# Designing a nanobody against a VapC family toxin

A proline in one of the target's helices offers its nonpolar ring to the binder, with a histidine-bearing loop on one side and, further along the helix, an isoleucine and an aspartate. The target is a VapC family toxin from a type II toxin-antitoxin system of Chloroflexota, and the binder is a nanobody. Every structure here is a computer model, and every effect on binding is predicted from those models rather than measured.

Target sequence: MNYLLDTCVINELISTHPNPDVIGFVDSLEQEEIYLSVITVGEITKGIHLLPNSERKRQLETWLRDAFLARFDGHILPLDTKVFMRWGELSANLERLGLPPASAMDSLIAATALTHQMVLVTMHEDDFRNTQLEIVNPW

Starting nanobody: QVQLQESGGGLVQAGGSLRLSCVASGRDISGFLMVWFRQAPGKERKFVAAIVDGDTQYAESVKGRFTISRDNAKNTVHLQMNSLKPEDTAVYYCHSYDKWRLEFYWGKGTQVTVSS

Structure prediction before any mutation:
Amino acid sequence: MNYLLDTCVINELISTHPNPDVIGFVDSLEQEEIYLSVITVGEITKGIHLLPNSERKRQLETWLRDAFLARFDGHILPLDTKVFMRWGELSANLERLGLPPASAMDSLIAATALTHQMVLVTMHEDDFRNTQLEIVNPW
Amino acid sequence: QVQLQESGGGLVQAGGSLRLSCVASGRDISGFLMVWFRQAPGKERKFVAAIVDGDTQYAESVKGRFTISRDNAKNTVHLQMNSLKPEDTAVYYCHSYDKWRLEFYWGKGTQVTVSS
């Protein structure tokens, strides 16, 4: 089974006091089963650039290039035509049913997981309930 | 590569104490998240205690009875287990996580058996 890690999982992996249950769950997955969206790469990059200039910011910039991108190389899913077509279907179905719209980033993450038939790993399962995704919350 | 080796398990009567050790080789673990997990027969592996940068976390079932500590000079993590109960019977596993490399390591486990 393949897993798409939401951004909150990556934030936990680099946090100062990582939740051991989340760490244990990610470690239990085979490396070839783990995927990210390019959205997560963008969100992590944005968060680092918002930090004031500091040794911590430089350390995170180094980590992004030398550990994070290398570790997931070949497993970072793009927002391609198939994903955008699925996003359009998901968005139309939610609107037709009168359900609250997901944020643009959340709906694109959901569309990515649906397109590739992946389980979404997130702490924000309520944000995805109307998407019919299979979800795991390791928190 | 990091190798973790647990020791200190054994048979003990309820109310007794044991001290587990996890010795790391291959790399300095001083910046790592170090975790003890335990697995009782037929059950899922469960979190027991964790230490990172001197900060500790404990499962509710062991709080006040178990103490995790780190000796960086010996590249070792300890679990002091006091007031042991039969429900503490399990294989205890040492786990290490290097967040800057995104690397995970497990020990082979050590058996703790608490008799009533």
């Amino acid at each position: 089974m393949n897993y798409l890690l939401d951004t909150c999982v990556i934030n936990e992996l680099i946090s100062t006091h990582p939740n051991p249950d989340v760490i244990g769950f990610v470690d239990s997955l085979e490396q070839e089963e783990i995927y990210l969206s390019v959205i997560t790469v963008g969100e992590i990059t944005k968060g680092i650039h918002l930090l004031p200039n500091s040794e911590r910011k430089r350390q995170l910039e180094t980590w992004l290039r030398d550990a994070f991108l290398a570790r997931f190389d070949g497993h970072i899913l793009p927002l391609d035509t198939k994903v955008f077509m699925r996003w359009g279907e998901l968005s139309a179905n939610l609107e037709r049913l009168g359900l609250p719209p997901a944020s643009a980033m959340d709906s694109l993450i959901a569309a990515t997981a649906l397109t590739h038939q992946m389980v979404l790993v997130t702490m924000h399962e309520d944000d995805f309930r109307n998407t019919q995704l299979e979800i795991v919350n390791p928190w | 590569q990091v190798q973790l080796q647990e020791s200190g398990g054994g048979l003990v009567q309820a109310g007794g104490s044991l001290r587990l050790s996890c010795v790391a080789s291959g790399r300095d673990i001083s910046g790592f998240l170090m975790v003890w997990f335990r697995q009782a027969p037929g059950k899922e592996r469960k979190f027991v205690a964790a230490i990172v940068d001197g900060d500790t976390q404990y499962a509710e079932s062991v709080k006040g009875r178990f103490t995790i500590s780190r000796d960086n000079a010996k590249n070792t993590v300890h679990l002091q287990m006091n007031s042991l109960k039969p429900e503490d019977t399990a294989v205890y596993y040492c786990h290490s996580y290097d967040k800057w490399r995104l690397e995970f390591y497990w020990g082979k486990g050590t058996q703790v058996t608490v008799s009533s």

Residues are numbered sequentially along each chain, not by an antibody scheme. Each mutant is made from, and compared with, the best design so far, called the template. The changed residues always belong to the binder, mostly to its three binding loops (CDR1 to CDR3), and the residues they touch belong to the target.

1. Asp55 in CDR2 lies against the target's His17 and hydrogen-bonds to it, while Lys99 in CDR3 rests on Ile14 and bonds to the backbone of Ser15. Would Asp55→Gln with Lys99→Arg tighten or loosen the grip? Loosen it greatly, by prediction, so the starting design remains the template. The mutant has no reliable bound model. Both new side chains are longer and may misplace their hydrogen-bonding groups, though either change could be responsible.

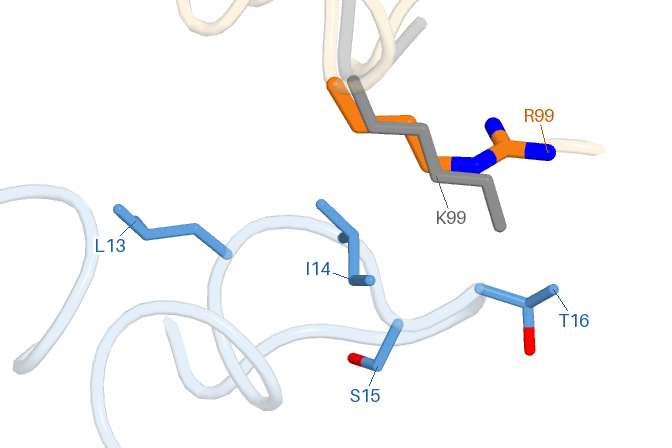
Lys99→Arg beside target Ile14 and Ser15, with the old side chain gray, the new one orange and target residues blue. Dashes in these pictures mark polar contacts in a single prediction; some don't hold up in repeat predictions, and the text doesn't count them.

2. Val35 in CDR1 touches the target's Pro20, and Leu102 in CDR3 meets Leu13, Trp63 and Arg71. Would Val35→Glu with Leu102→Ala bind any differently from the template? Yes, far more weakly, the prediction says. No convincing complex emerges. A charge beside the proline ring and a shortened side chain at 102 could each cost nonpolar contact.

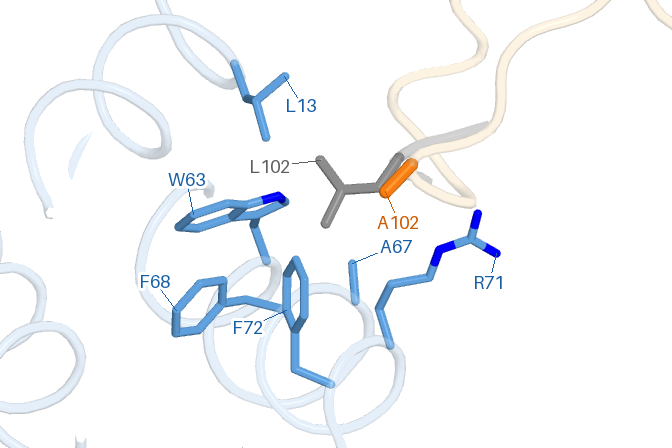
Leu102→Ala, overlaid on the template's pose, near target Leu13, Trp63 and Arg71.

3. Lys99 lays its chain along the target's Ile14 and bonds to the Ser15 backbone. What happens with Lys99→Trp alone? Predicted binding gets much weaker, and the binder's placement becomes uncertain. This loop edge probably suits a slender, flexible side chain with a hydrogen-bond donor at its tip, which a rigid indole imitates poorly.

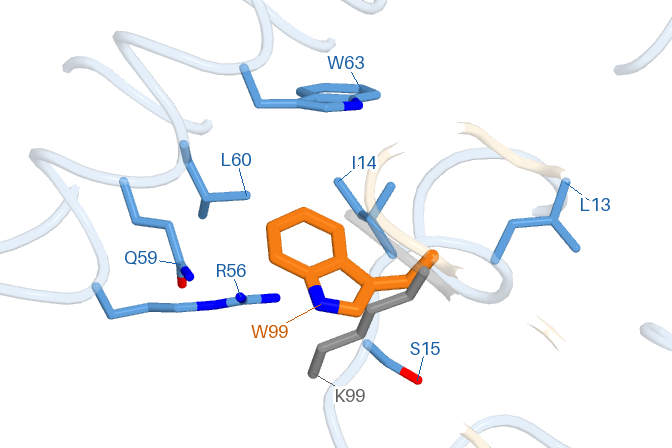
Lys99→Trp near target Ile14, Ser15, Gln59 and Trp63.

4. Leu102 contacts the target's Leu13, Trp63 and Arg71, and nearby Phe104 covers Ile23 and Asp27. Would Leu102→Phe with Phe104→Tyr make the binder better? Probably not; it looks far worse, with no dependable docked arrangement. Both changes add bulk to CDR3 and may crowd it against the helices, but their effects cannot be separated.

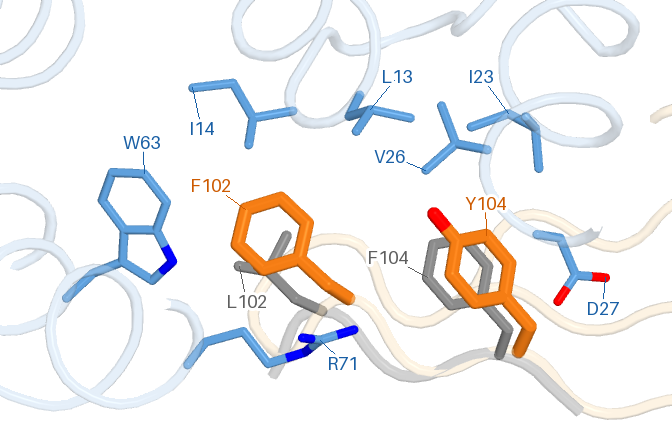
Leu102→Phe and Phe104→Tyr among target Leu13, Ile23, Asp27, Trp63 and Arg71.

5. Tyr97 in CDR3 sits against the target's Leu13 and Ile23 and hydrogen-bonds to the Leu13 backbone; Phe104 lies over Ile23 and Asp27. If we introduce Tyr97→Phe and Phe104→Leu, should we expect improvement? No, expect a steep decline. The modelling cannot place this mutant with confidence. One change deletes a bonding hydroxyl and the other a flat aromatic face, and either loss might matter.

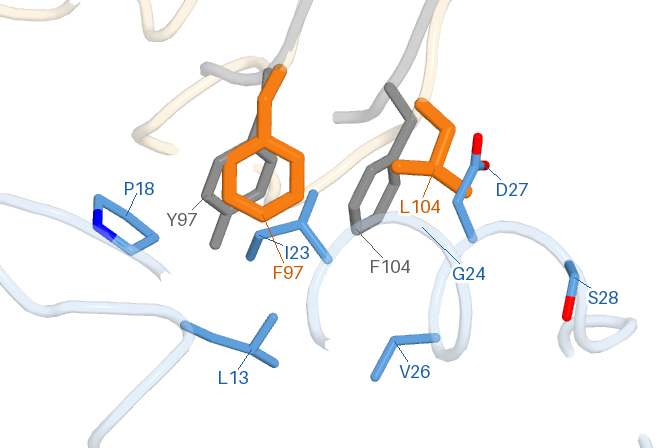
Tyr97→Phe and Phe104→Leu, overlaid on the template's pose, near target Leu13, Ile23 and Asp27.

6. Met34 in CDR1 makes no consistent contact with the target. Rank Met34→Asn against the template: which binds more strongly? The mutant is predicted to, and it becomes the template. Asn34 makes no consistent contact either, so the contacts do not explain the gain. An indirect effect on the shape of CDR1 is possible.

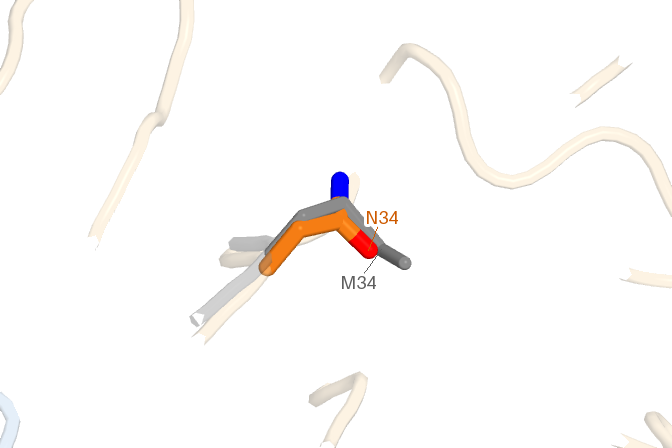
Met34→Asn, with no target residue near enough to draw.

7. Val52 in CDR2 touches the target's His17, and His95 in CDR3 hydrogen-bonds to Asp27. Would Val52→Ile with His95→Tyr tighten or loosen the grip? Tighten it, by prediction, and both changes join Asn34 in the template. Ile52 still touches His17, while Tyr95 keeps the bond to Asp27 and also packs against Asp27 and Ile23. Nearby, the binder's Leu33 trades Ile23 for Pro20, and its Trp106 loses some contact with Asp27. Tyrosine plausibly helps by both bonding to the helix and covering it, but Ile52 may contribute too.

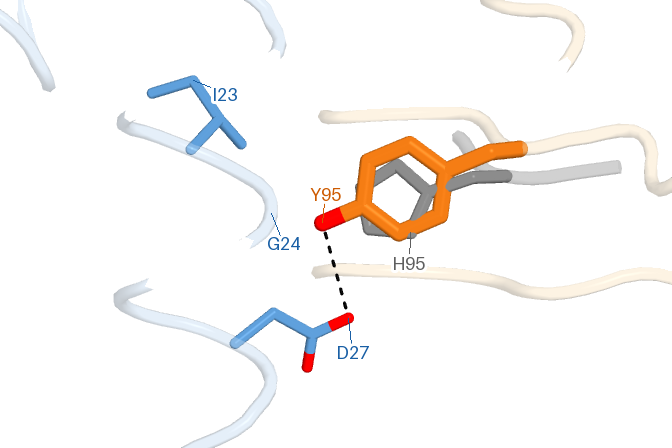
His95→Tyr beside target Ile23, Gly24 and Asp27.

8. In this template, Leu33 in CDR1 touches the target's Pro18 and Pro20, and Leu102 touches Leu13 and Arg71. Would Leu33→Phe with Leu102→Phe bind any differently? Yes, much more weakly in the prediction. Phe102 extends its contacts to Ile14, Trp63, Phe68 and Phe72, and the backbone of the binder's Trp100 gains a hydrogen bond to Trp63. But Phe33 exchanges Pro20 for Ile23, and the binder's Val35, Ile52 and Tyr97 let go of Pro20, His17 and Pro18 respectively. The larger rings may shift the binder, gaining contact on one side at the expense of the other.

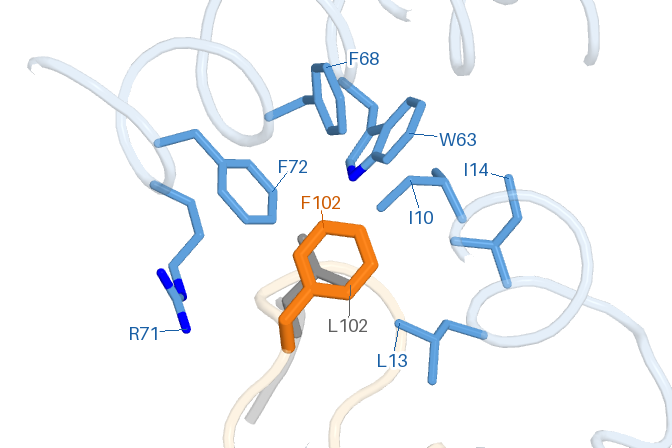
Leu102→Phe among target Leu13, Ile14, Trp63, Phe68, Arg71 and Phe72.

9. Leu33 spans the target's two prolines, and Tyr97 touches Leu13, Pro18 and Ile23 while bonding to the Leu13 backbone. What happens with Leu33→Phe and Tyr97→Trp? Binding is predicted to weaken sharply, and no trustworthy pose is found. Both positions border Pro18, where two enlarged side chains could compete for room, and tryptophan also lacks the bonding hydroxyl.

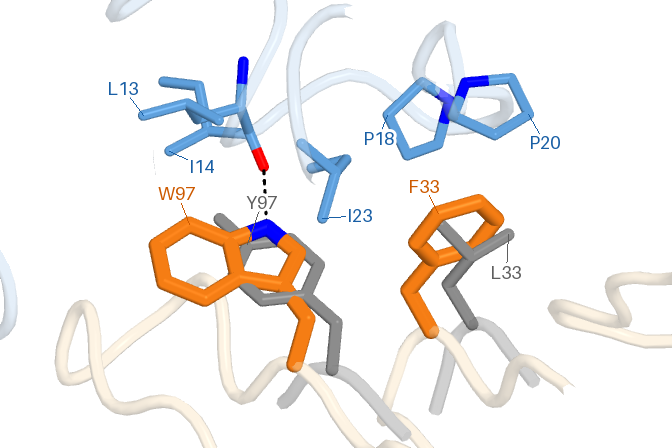
Tyr97→Trp and Leu33→Phe near target Leu13, Pro18, Pro20 and Ile23.

10. Would Leu33→Ile, an isomer of the residue touching the target's Pro18 and Pro20, make the binder better? Probably not; it looks far worse. Ile33 keeps only Pro18. The binder's Val35 also loses Pro20, Tyr97 loses Pro18 and Trp100 loses Ile14, although Leu102 gains Phe72, Phe104 gains Val26 and the Trp100 backbone bonds to Trp63. Branching closer to the backbone seems to spoil the fit over the prolines, suggesting that shape matters here beyond hydrophobicity.

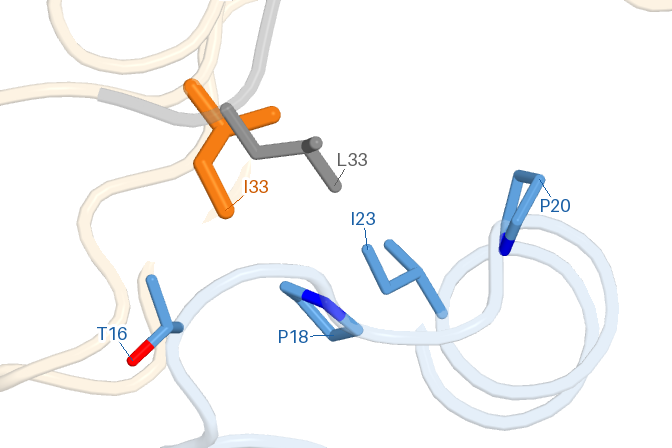
Leu33→Ile near target Pro18, Pro20 and Ile23.

11. Leu33 covers the target's prolines, and Lys99 holds Ile14 and the Ser15 backbone. If we introduce Leu33→Ala and Lys99→Tyr, should we expect improvement? No, expect a large decline, with no settled binding position. Alanine is probably too short to bridge the prolines, and tyrosine again puts a stiff ring in place of lysine. Either could account for the result.

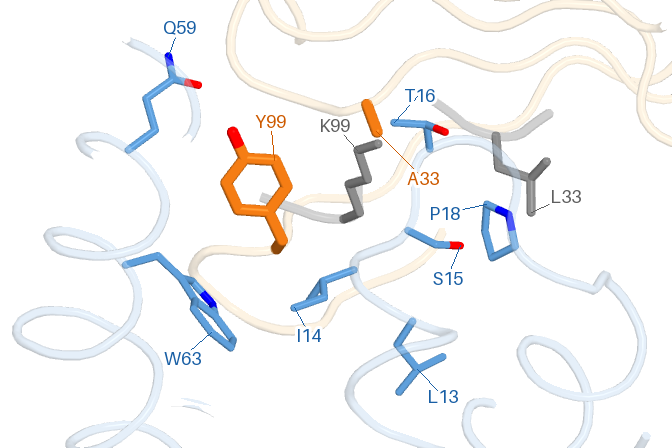
Lys99→Tyr and Leu33→Ala near target Ile14, Ser15 and Pro18.

12. Asp55 bonds to the target's His17, and Tyr95 bonds to Asp27 while covering Ile23. Rank Asp55→Glu with Tyr95→Ile against the template: which binds more strongly? The template, by a wide predicted margin; the mutant's docking is unreliable. Glutamate keeps the charge but may overreach His17, and isoleucine's side chain cannot hydrogen-bond to Asp27.

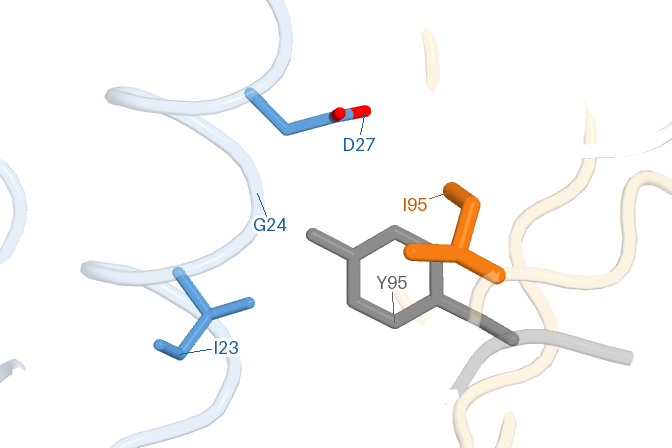
Tyr95→Ile beside target Ile23, Gly24 and Asp27.

13. Ile52 leans on the target's His17, and Tyr97 bonds to the Leu13 backbone amid nonpolar contacts. Would Ile52→Glu with Tyr97→Phe tighten or loosen the grip? Loosen it a great deal, in the prediction, leaving no credible complex. Glu52 would add a negative charge near the binder's own Asp55, and Phe97 again lacks the hydroxyl. Neither change is isolated.

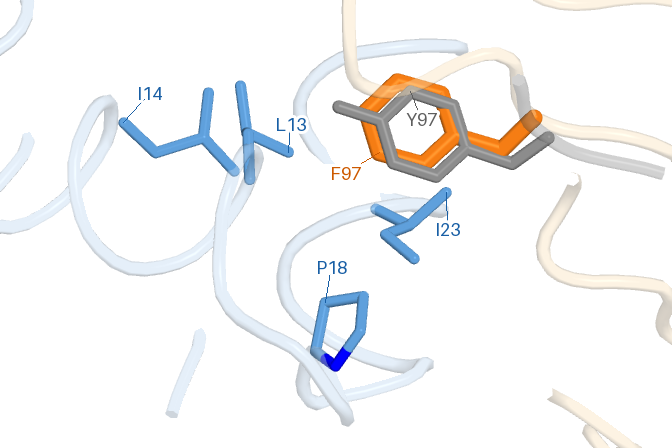
Tyr97→Phe near target Leu13, Pro18 and Ile23.

14. Leu33 touches both target prolines, while Ala50 in CDR2 only grazes Pro20. Would Leu33→Thr with Ala50→Gly bind any differently? Yes, it is predicted to bind far more weakly, and its pose is unresolved. Threonine branches early like isoleucine and is smaller and more polar, so it may cover the prolines poorly. Glycine could also make CDR2 more flexible.

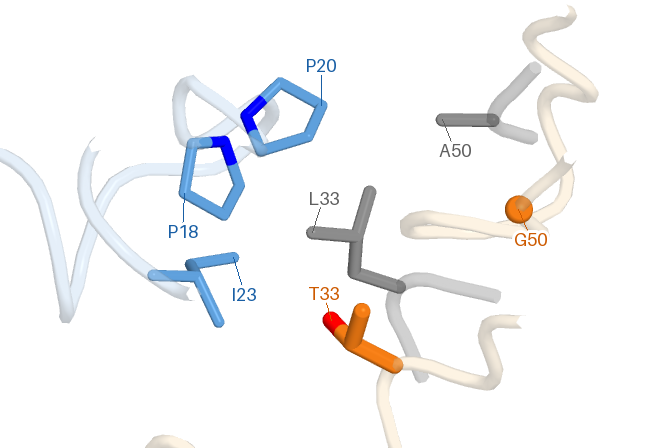
Leu33→Thr and Ala50→Gly near target Pro18, Pro20 and Ile23.

15. Leu102 rests against the target's Leu13 and Arg71. What happens with Leu102→Gly? Predicted binding gets weaker, though the drop is more moderate than in the other declines so far. Gly102 loses Leu13 and just brushes Arg71. Leucine's nonpolar contact therefore seems useful, yet the binder can still be docked without it.

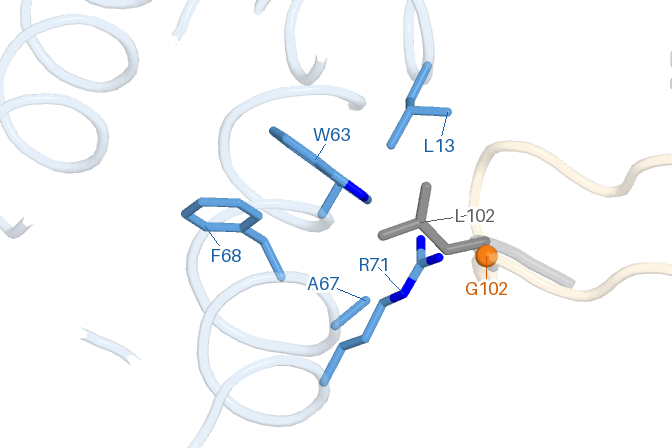
Leu102→Gly near target Leu13, Trp63 and Arg71.

16. Tyr95 packs against the target's Ile23 and Asp27 and hydrogen-bonds to the latter. Would Tyr95→Phe make the binder better? Probably not; it looks far worse, and no firm bound model results. Only the hydroxyl is removed, which points to the Asp27 bond as important. Histidine and tyrosine can both supply that bond, whereas isoleucine and phenylalanine cannot.

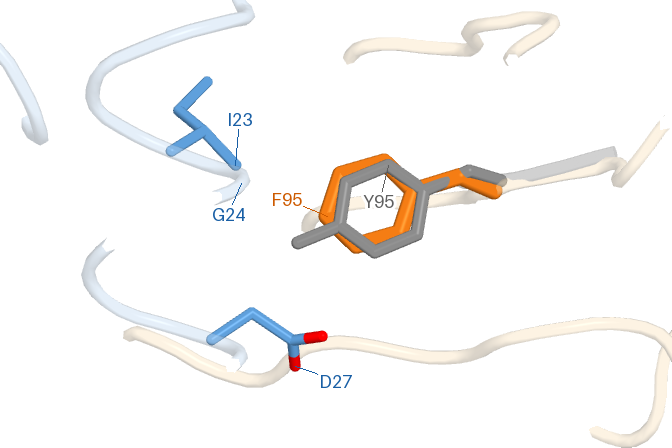
Tyr95→Phe beside target Ile23, Gly24 and Asp27.

17. Ile52 touches the target's His17, and Phe104 covers Ile23 and Asp27. If we introduce Ile52→Met and Phe104→Lys, should we expect improvement? No, expect a severe decline, with no well-defined pose. Lysine might pair with Asp27, but it gives up the ring over Ile23, and flexible methionine may brace His17 less well. The blame cannot be divided.

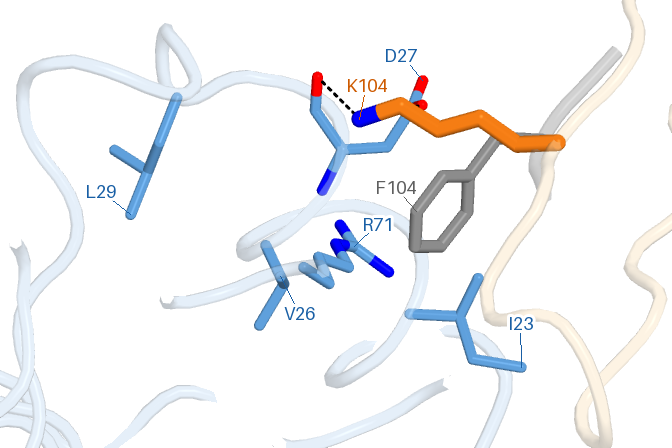
Phe104→Lys near target Ile23, Val26, Asp27 and Arg71.

The best design overall is mutant 7, carrying Met34→Asn, Val52→Ile and His95→Tyr. It is predicted to bind far better than the starting nanobody, and its interface is modelled with confidence.

Final nanobody: QVQLQESGGGLVQAGGSLRLSCVASGRDISGFLNVWFRQAPGKERKFVAAIIDGDTQYAESVKGRFTISRDNAKNTVHLQMNSLKPEDTAVYYCYSYDKWRLEFYWGKGTQVTVSS

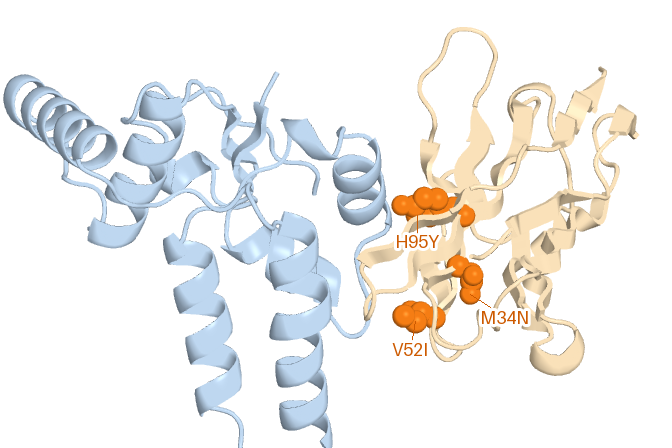
The final complex, with the target pale blue, the binder pale orange and the side chains that differ from the start as orange spheres.

The predictions favor a binder that covers this target's nonpolar patches closely and meets its polar groups with well-placed hydrogen bonds. Single changes give the clearest preferences: tyrosine at binder position 95 to bond with the target's Asp27, leucine at 33 to span Pro18 and Pro20, lysine at 99 along Ile14 and Ser15, and leucine at 102 against Leu13 and Arg71. Asparagine at 34 is also favored, for reasons the contacts do not reveal.

Paired changes support, less firmly, Tyr97 for the target's Leu13 backbone, Phe104 over Ile23, Val35 on Pro20, and Ile52 and Asp55 at His17. Other binder residues carry the modelled interface but are never varied: Trp100 against Ile14, Gln59, Leu60 and Trp63, Phe37 and Phe47 on Pro20, and Trp106 bonded to Asp27.

The predictions argue against losing the hydrogen bond at binder position 95, reshaping the leucine at 33, putting a bulky ring at 99 or stripping the side chain from 102. They also disfavor designs that gain contact around the target's Trp63 and Phe72 while letting go of its prolines.